# Substitutions in a minibinder against an Ottowia ferredoxin subunit

The starting design was an 87-residue minibinder that laid two helices against the ferredoxin subunit of a non-heme iron oxygenase from Ottowia. All structures and binding effects below were predicted by computation, and none was measured.

Target sequence: MNDWIAVATEGELFEGAAIAVTPIDDEIAIYKTEAGEVFATDNICTHDGHGRLCDGWLEGYEIECPLHQGRFDIRSGEATLAPCSDAIRSYAAKIEDGRVWLRLVD

Starting design: GPPITEFEERSVAAQREIKKSLRGNLEAKRKMARLIRELAEALMESGKPELELLFVMTLEQAAEYLKKGKLEKAEATIKAGIEELRQ

Structure prediction before any mutation:
């Protein structure tokens, strides 16, 4: 079963940056690496429950929360730097035909 | 978790403005991210929560320079803030 949904246009997502989308109740961050790879995770930092990762700083495959500088791996959702310790969920994402696609079903 | 504080809200807003001003300039964005991380580390290492205002004001001043296209002044502002937090 193919559950890809279009959530943004390609032009909304810049290299080395992230955007937030809300295809369901939960906010999801979509990231584009400097190399053009696309990834997705939950957008809310698990350390404080308030930091929005789309507002953070992306370096390589790590997103740094803007509130307390904890980090997650955007590929797996694993926490990679304190004070973050609990993982966030990751999702499949891709750019195809000028659109950003997200798959919510695992 | 506890609610986001006023200083945290201002910090995030300033960082958002900095990123917006640097859109399309990956080298400058990377350097600024490193400087902001160093500023945050200096605040944490200070052990002085009252210095959070200095941290926030430093970010806000850098954001204002970037709105005016003054990248070198924005970077110098952050570096000066790092030095001040480490006194």
């Amino acid at each position: 079963m193919n559950d890809w949904i279009a959530v943004a246009t390609e032009g909304e997502l810049f290299e080395g940056a992230a955007i937030a989308v809300t295809p369901i109740d939960d906010e999801i961050a979509i990231y584009k690496t400097e190399a053009g790879e696309v990834f997705a995770t939950d957008n809310i930092c698990t350390h404080d429950g308030h930091g929005r990762l789309c507002d953070g700083w992306l370096e390589g495959y790590e997103i740094e929360c803007p509130l307390h500088q904890g980090r997650f791996d955007i590929r797996s959702g694993e926490a990679t730097l304190a004070p973050c310790s609990d993982a966030i969920r990751s999702y499949a994402a891709k750019i195809e035909d000028g659109r950003v696609w997200l798959r919510l079903v695992d | 978790g506890p609610p986001i504080t006023e200083f945290e809200e201002r910090s995030v807003a300033a960082q958002r403005e900095i990123k917006k001003s640097l859109r399309g300039n990956l080298e400058a964005k990377r350097k600024m991210a490193r400087l902001i991380r160093e500023l945050a580390e200096a605040l944490m290492e200070s052990g002085k929560p009252e210095l959070e205002l200095l941290f926030v004001m430093t970010l806000e001043q850098a954001a204002e320079y970037l709105k005016k296209g003054k990248l070198e002044k924005a970077e110098a502002t952050i570096k000066a803030g790092i030095e001040e937090l480490r006194q």

The binder's N-terminal loop reached target H50 and L67, and helix 1 ran across target D55, W57 and P66. Helix 2 met W57 too, while its arginines paired with target E34, E59 and E64. Each candidate was built on the baseline, the best design at that point, which began as this one.

## Candidate 1: V12E+K19R

In helix 1, V12 rested against target D55, P66 and L67, and K19 hydrogen-bonded to the backbone of target C54, D55 and G56. Our model estimated that V12E+K19R diminished binding, and the pair was dropped. R19 formed a salt bridge with D55 but kept only the backbone bond to C54. E12 bonded to the backbone of target R52, yet placed its negative charge beside D55, a possible source of repulsion.

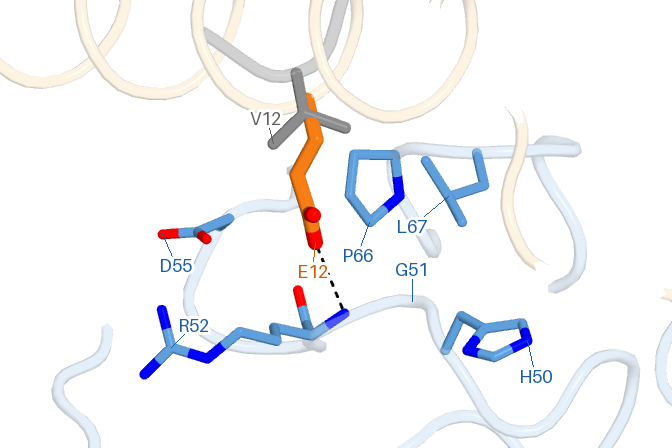
V12E near target R52, D55, P66 and L67, with the old side chain gray, the new one orange and target residues blue. In every panel, a dashed line is a polar contact in that particular model; the description keeps to bonds found in a majority of the models.

## Candidate 2: S11E+A33I

S11 in helix 1 grazed target P66, and A33 in helix 2 lay against target W57. With S11E+A33I in place, the binder was predicted to fall far short of the baseline. No reliable pose emerged, so neither the added charge nor the branched side chain could be singled out.

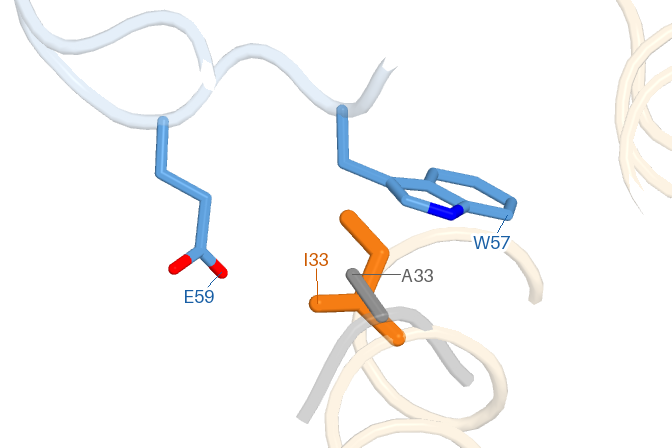
A33I beside target W57 and E59.

## Candidate 3: R23K+R37L

R23, in the loop between the helices, touched target F14. R37 in helix 2 formed salt bridges with target E59 and E64, close to target R71. For the binder carrying R23K+R37L, the computed association was disfavored relative to the baseline. K23 made no consistent contact, and L37 merely leaned on E64. Removing a positive charge from this acidic patch was a plausible cost.

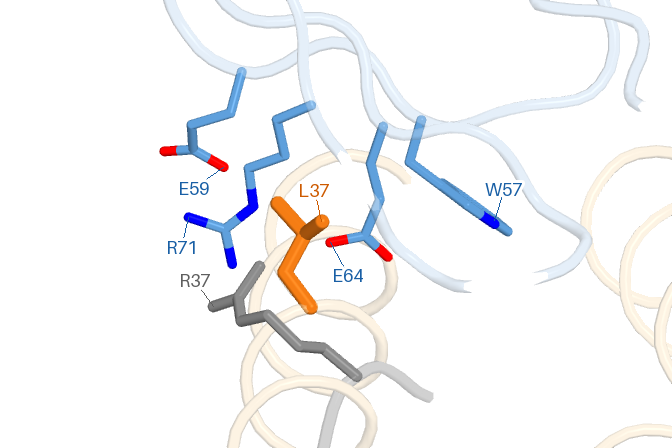
R37L among target W57, E59, E64 and R71.

## Candidate 4: R16Y+I36V

R16 in helix 1 paired with target D55, near target R52, and I36 in helix 2 sat against target W57. Against the target, R16Y+I36V made for a worse predicted binder. Y16 found no lasting partner, and the shorter V36 hardly reached W57. The lost salt bridge, the looser packing or both could have been responsible.

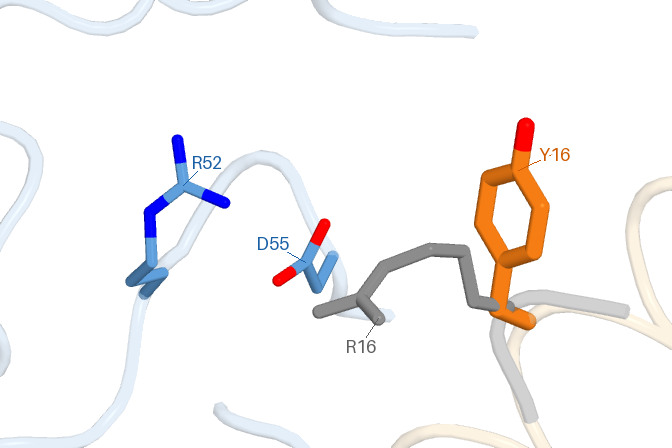
R16Y near target R52 and D55.

## Candidate 5: P3A+R23K

P3 in the N-terminal loop brushed target H50, and R23 lay against target F14. Our model estimated that P3A+R23K left binding about the same, so the baseline stayed. Both new residues kept those contacts. The tolerance of K23 here pointed toward R37L as the costlier part of candidate 3.

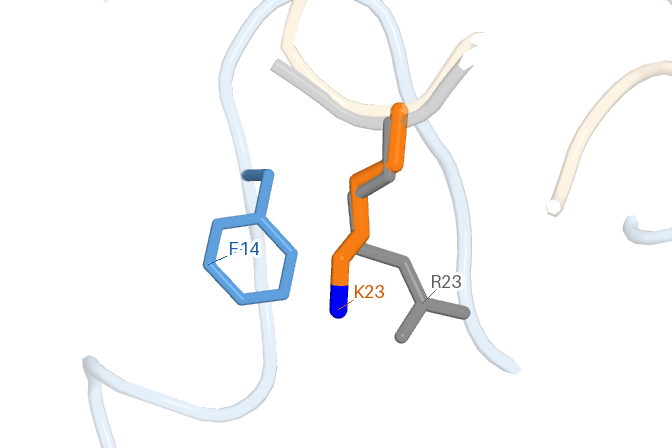
R23K beside target F14.

## Candidate 6: Q15E+K19R

Q15 in helix 1 hydrogen-bonded to target W57 and the backbone of target P66, while K19 bound the backbone from target C54 to G56. With Q15E+K19R in place, the modelled binder underperformed the baseline by a wide margin and could not be placed with confidence. Glutamate lacks glutamine's amide hydrogens and cannot donate a bond to a backbone carbonyl, which may have mattered, although K19R was not isolated.

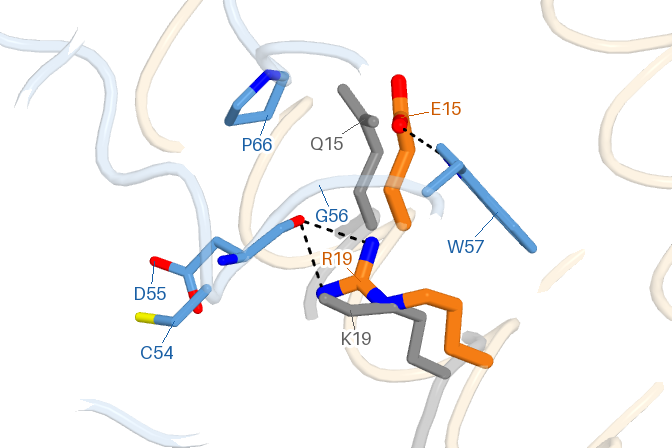
Q15E+K19R near target D55, G56, W57 and P66.

## Candidate 7: A33V+I36M

A33 and I36, a turn apart on helix 2, both touched target W57. For the binder carrying A33V+I36M, the predicted association was on par with the baseline, which was retained. V33 and M36 still lay against the ring, suggesting that one set of nonpolar contacts had simply replaced another.

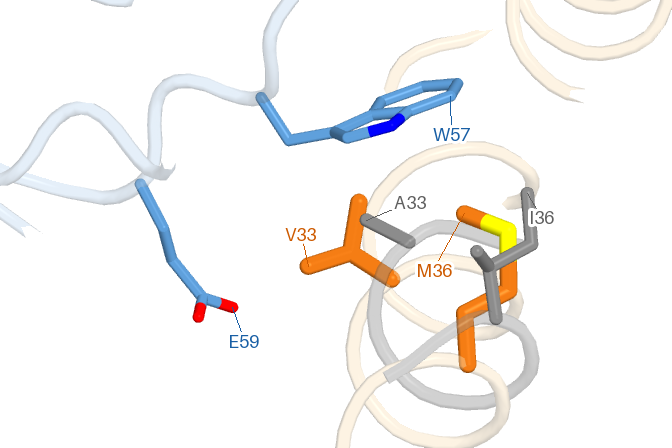
A33V+I36M beside target W57 and E59.

## Candidate 8: K19R+L26E

K19 bound the backbone from target C54 to G56, and L26 in helix 2 touched target E15 and E34. Against the target, K19R+L26E made for an essentially unchanged predicted binder and was not kept. R19 preserved the bonds to D55 and G56, and E26 was tolerated despite the like charge of E34. K19R therefore seemed unlikely to explain candidates 1 and 6 by itself.

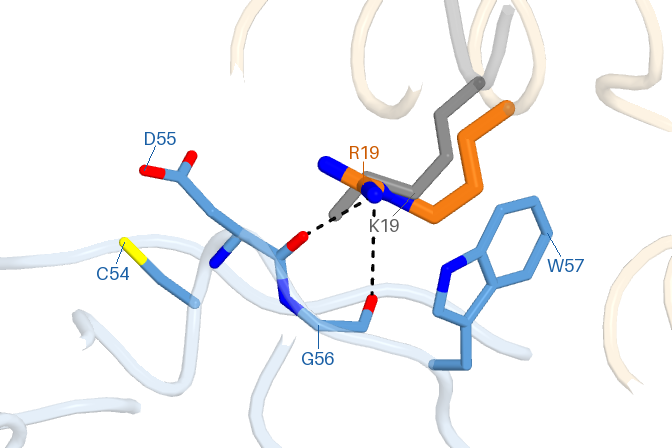
K19R along target C54, D55, G56 and W57.

## Candidate 9: I36R+A40R

On helix 2, I36 touched target W57 and A40 touched target Q69. Our model estimated that I36R+A40R boosted binding, and this became the baseline. R36 kept the W57 contact and added a salt bridge with target E64, while R40 lay against Q69. Arginine plausibly suited position 36 because its long stem can cover a ring while its tip reaches an acid, though the gain belonged to the pair.

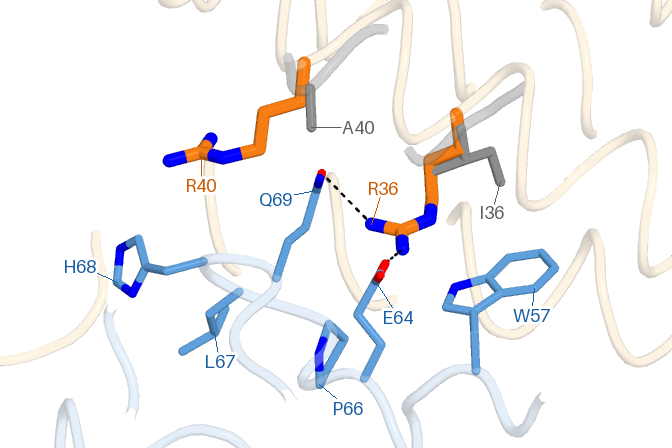
I36R+A40R near target W57, E64 and Q69.

## Candidate 10: P2H+K19M

The backbone of P2 hydrogen-bonded to target H50. K19 now bonded to the backbone of target D55 and G56 and touched target W57. With P2H+K19M in place, the binder was expected to roughly match the baseline, which stood. H2 kept the main-chain bond, while M19 retained only the W57 contact. The lysine's hydrogen bonds appeared dispensable in this setting.

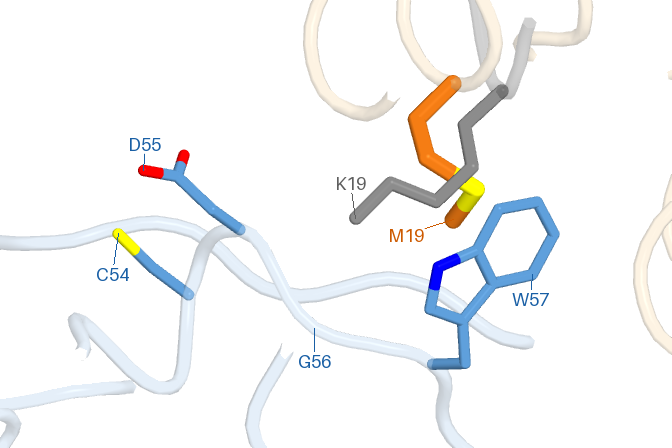
K19M beside target D55, G56 and W57.

## Candidate 11: L26G+R36E

L26 touched target E34, and R36 spanned target W57 and E64. For the binder carrying L26G+R36E, the computed association was strongly disfavored relative to the baseline. E36 hydrogen-bonded to W57, but the E64 salt bridge was gone, as was the bond from binder Q15 to W57. Charge reversal near an acid was a likely cost. G26 also lost its contact and may have loosened the helix.

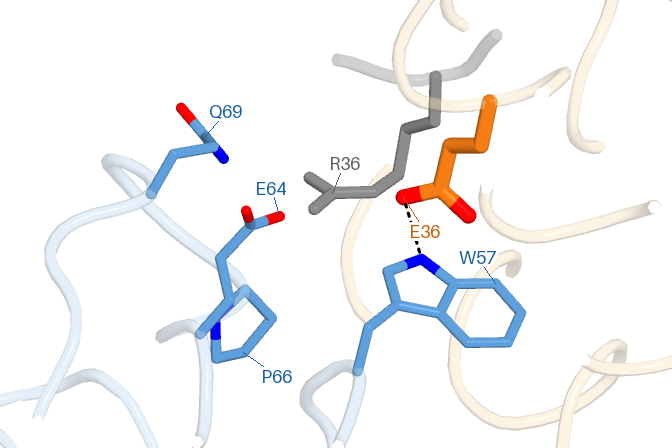
R36E among target W57, E64, P66 and Q69.

## Candidate 12: P3A+Q15R

P3 skimmed target H50, while Q15 both touched and hydrogen-bonded to target W57 and P66. Against the target, P3A+Q15R made for a far worse predicted binder, with no dependable pose. Since P3A had been tolerated in candidate 5, Q15R was the likelier cause. Arginine can donate hydrogen bonds, but may have been too long for this site.

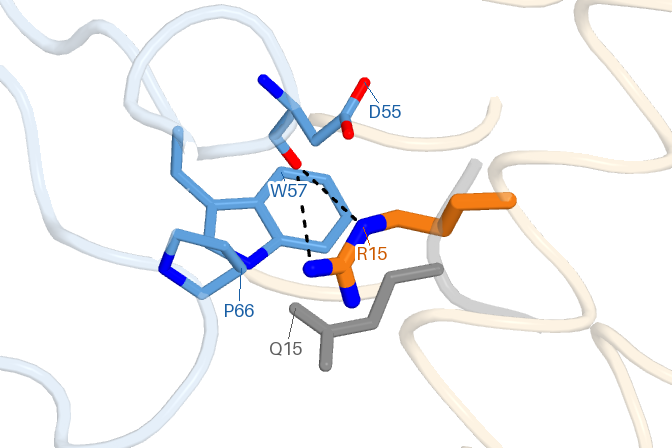
Q15R near target D55, W57 and P66.

## Candidate 13: Q15F+A33W

Q15 linked target W57 and P66, and A33 met W57 from helix 2. Our model estimated that Q15F+A33W sharply diminished binding. F15 made no stable contact. W33 touched target G56 and W57 and hydrogen-bonded to target E64, but binder K19 and R36 lost touch with W57. The bulky rings seemed to have rearranged the interface while removing the glutamine's bonds.

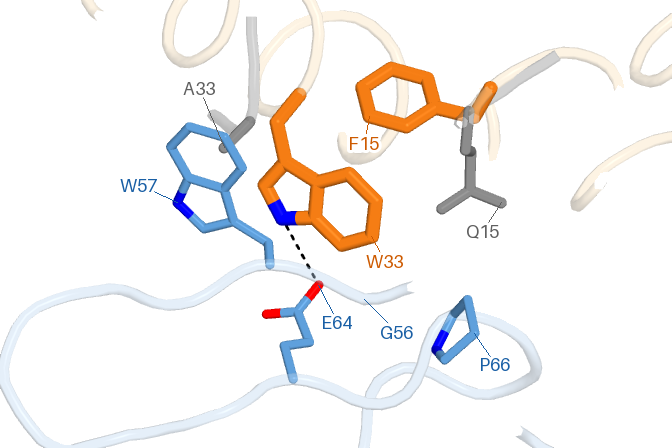
Q15F+A33W around target G56, W57, E64 and P66.

## Candidate 14: A13E+A33M

A13 in helix 1 had no regular contact with the target, and A33 touched target W57. With A13E+A33M in place, the binder was predicted to outbind the baseline, and it took over that role. M33 stretched across W57 to target E59, while E13 still had no partner. Binder K29 gained a salt bridge with target E34, as R30 lost its own and R37 lost its bridge to E59. Flexible methionine may have filled space beside the ring, but an indirect effect of A13E could not be excluded.

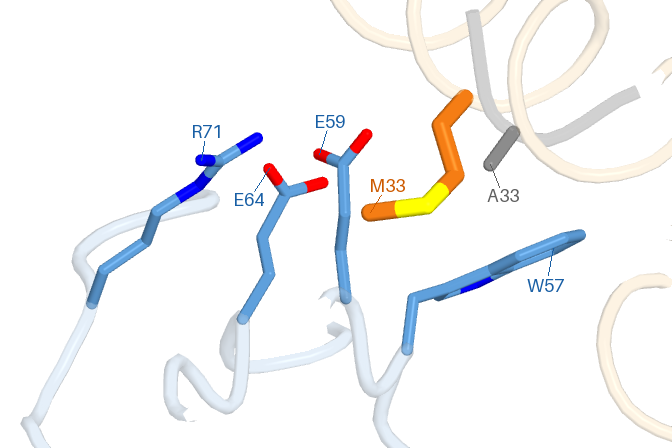
A33M among target W57, E59, E64 and R71.

## Candidate 15: I4W+K29D

I4 in the N-terminal loop touched target H50. K29 in helix 2 bonded to the backbone of target G16 and L58, paired with target E34 and touched target W57. For the binder carrying I4W+K29D, the modelled association was on par with the baseline, so the pair was set aside. D29 made only glancing contacts, but W4 reached both H50 and target L67, and binder E8 and E9 bonded to target H68 and H50, respectively. Gains at one end may have offset losses at the other.

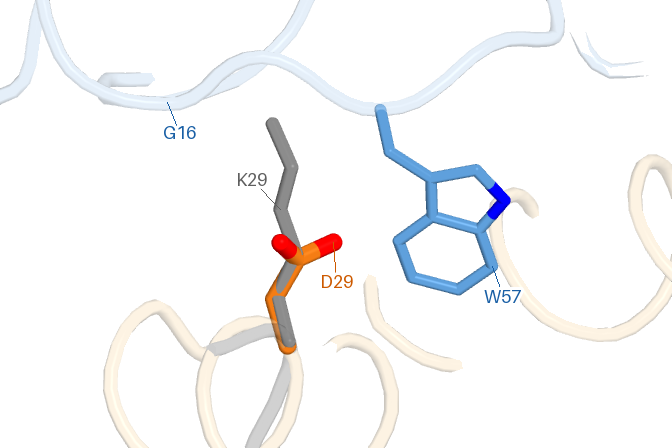
K29D near target G16 and W57, with the old binder laid onto the new pose.

## Candidate 16: K19M+R37T

K19 bonded to the backbone of target D55 and G56, and R37 paired with target E64. Against the target, K19M+R37T made for a much worse predicted binder. M19 again touched only target W57, and T37 had no steady partner. Because K19M had been tolerated in candidate 10, the lost salt bridge at position 37 was the likelier cause, consistent with candidate 3.

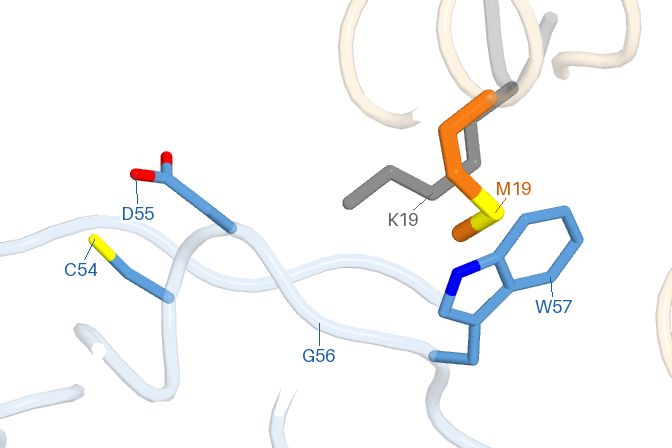
K19M near target C54, D55, G56 and W57.

## Candidate 17: Q15V+R40K

Q15 hydrogen-bonded to target W57 and P66, and R40 rested on target Q69. Our model estimated that Q15V+R40K greatly diminished binding. V15 touched W57 but could form neither bond, while K40 only brushed Q69 and target L67. The result fitted a need for glutamine at position 15, though R40K may have contributed.

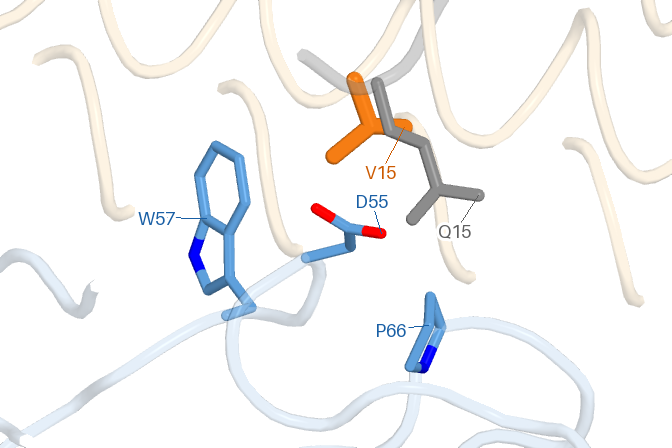
Q15V near target D55, W57 and P66.

## Candidate 18: I18L+M33W

I18 in helix 1 lay against target W57, and M33 covered target W57 and E59. With I18L+M33W in place, the binder was predicted to underperform the baseline. W33 kept those contacts and hydrogen-bonded to target E64, but L18 scarcely reached W57 and binder M32 lost it. Poorer packing around the ring may have outweighed the new bond.

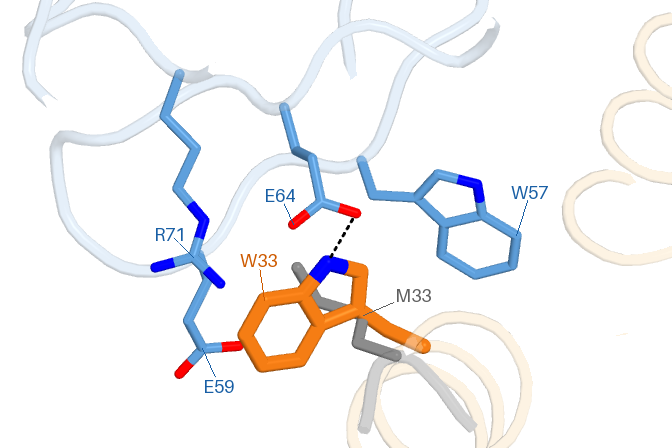
M33W among target W57, E59, E64 and R71.

## Candidate 19: K19E+R40Y

K19 bound the backbone of target D55 and G56, and R40 touched target Q69. For the binder carrying K19E+R40Y, the computed association was disfavored relative to the baseline, which remained. E19 kept only a contact with target W57, while Y40 touched Q69 and target H68. As methionine had been tolerated at position 19, a negative charge near D55 or the loss of R40 seemed a better explanation than the missing bonds.

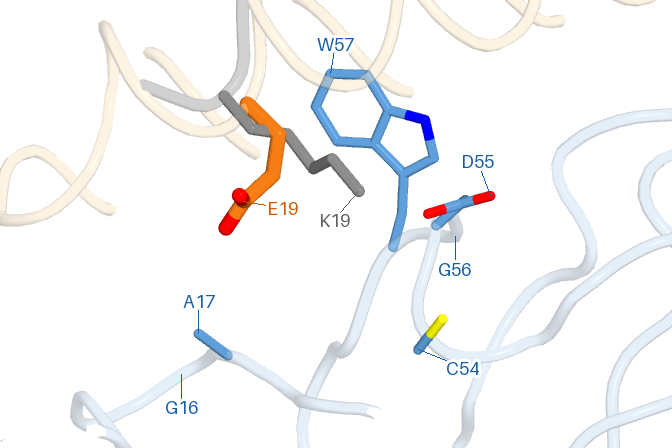
K19E near target C54, D55, G56 and W57.

## The final design

Candidate 14 was the best overall, carrying A13E+A33M+I36R+A40R. It was predicted to bind better than the starting design, with a confidently modelled interface.

Final design: GPPITEFEERSVEAQREIKKSLRGNLEAKRKMMRLRRELREALMESGKPELELLFVMTLEQAAEYLKKGKLEKAEATIKAGIEELRQ

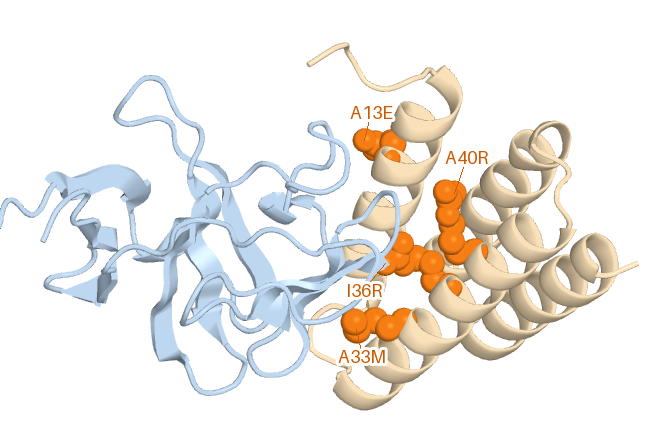
The final complex, with the target pale blue, the binder pale orange and side chains that differ from the start as orange spheres.

## What the predictions favored

The interface centered on target W57, surrounded by binder Q15, I18, K19, K29, M32, M33 and R36. The predictions favored glutamine at position 15, linking W57 to the backbone of target P66. Every candidate that replaced it fared far worse, although each carried a second substitution. They also favored isoleucine at 18 and flexible methionine at 33, whereas candidates with tryptophan or isoleucine at 33 lost ground.

Around the ring, they favored positive charge facing the target's acids: arginine at 36 and 37 toward E64, and at 16 toward D55. Arginine at 40, against target Q69, belonged to the same preferred set. Positions 2, 3 and 23 tolerated the changes tried, and 19 accepted arginine or methionine.

The changes to avoid, by these paired predictions, were replacing Q15, removing the charge at 37, crowding W57 with large rings, and placing glutamate at 12, 19 or 36, close to target D55 or E64.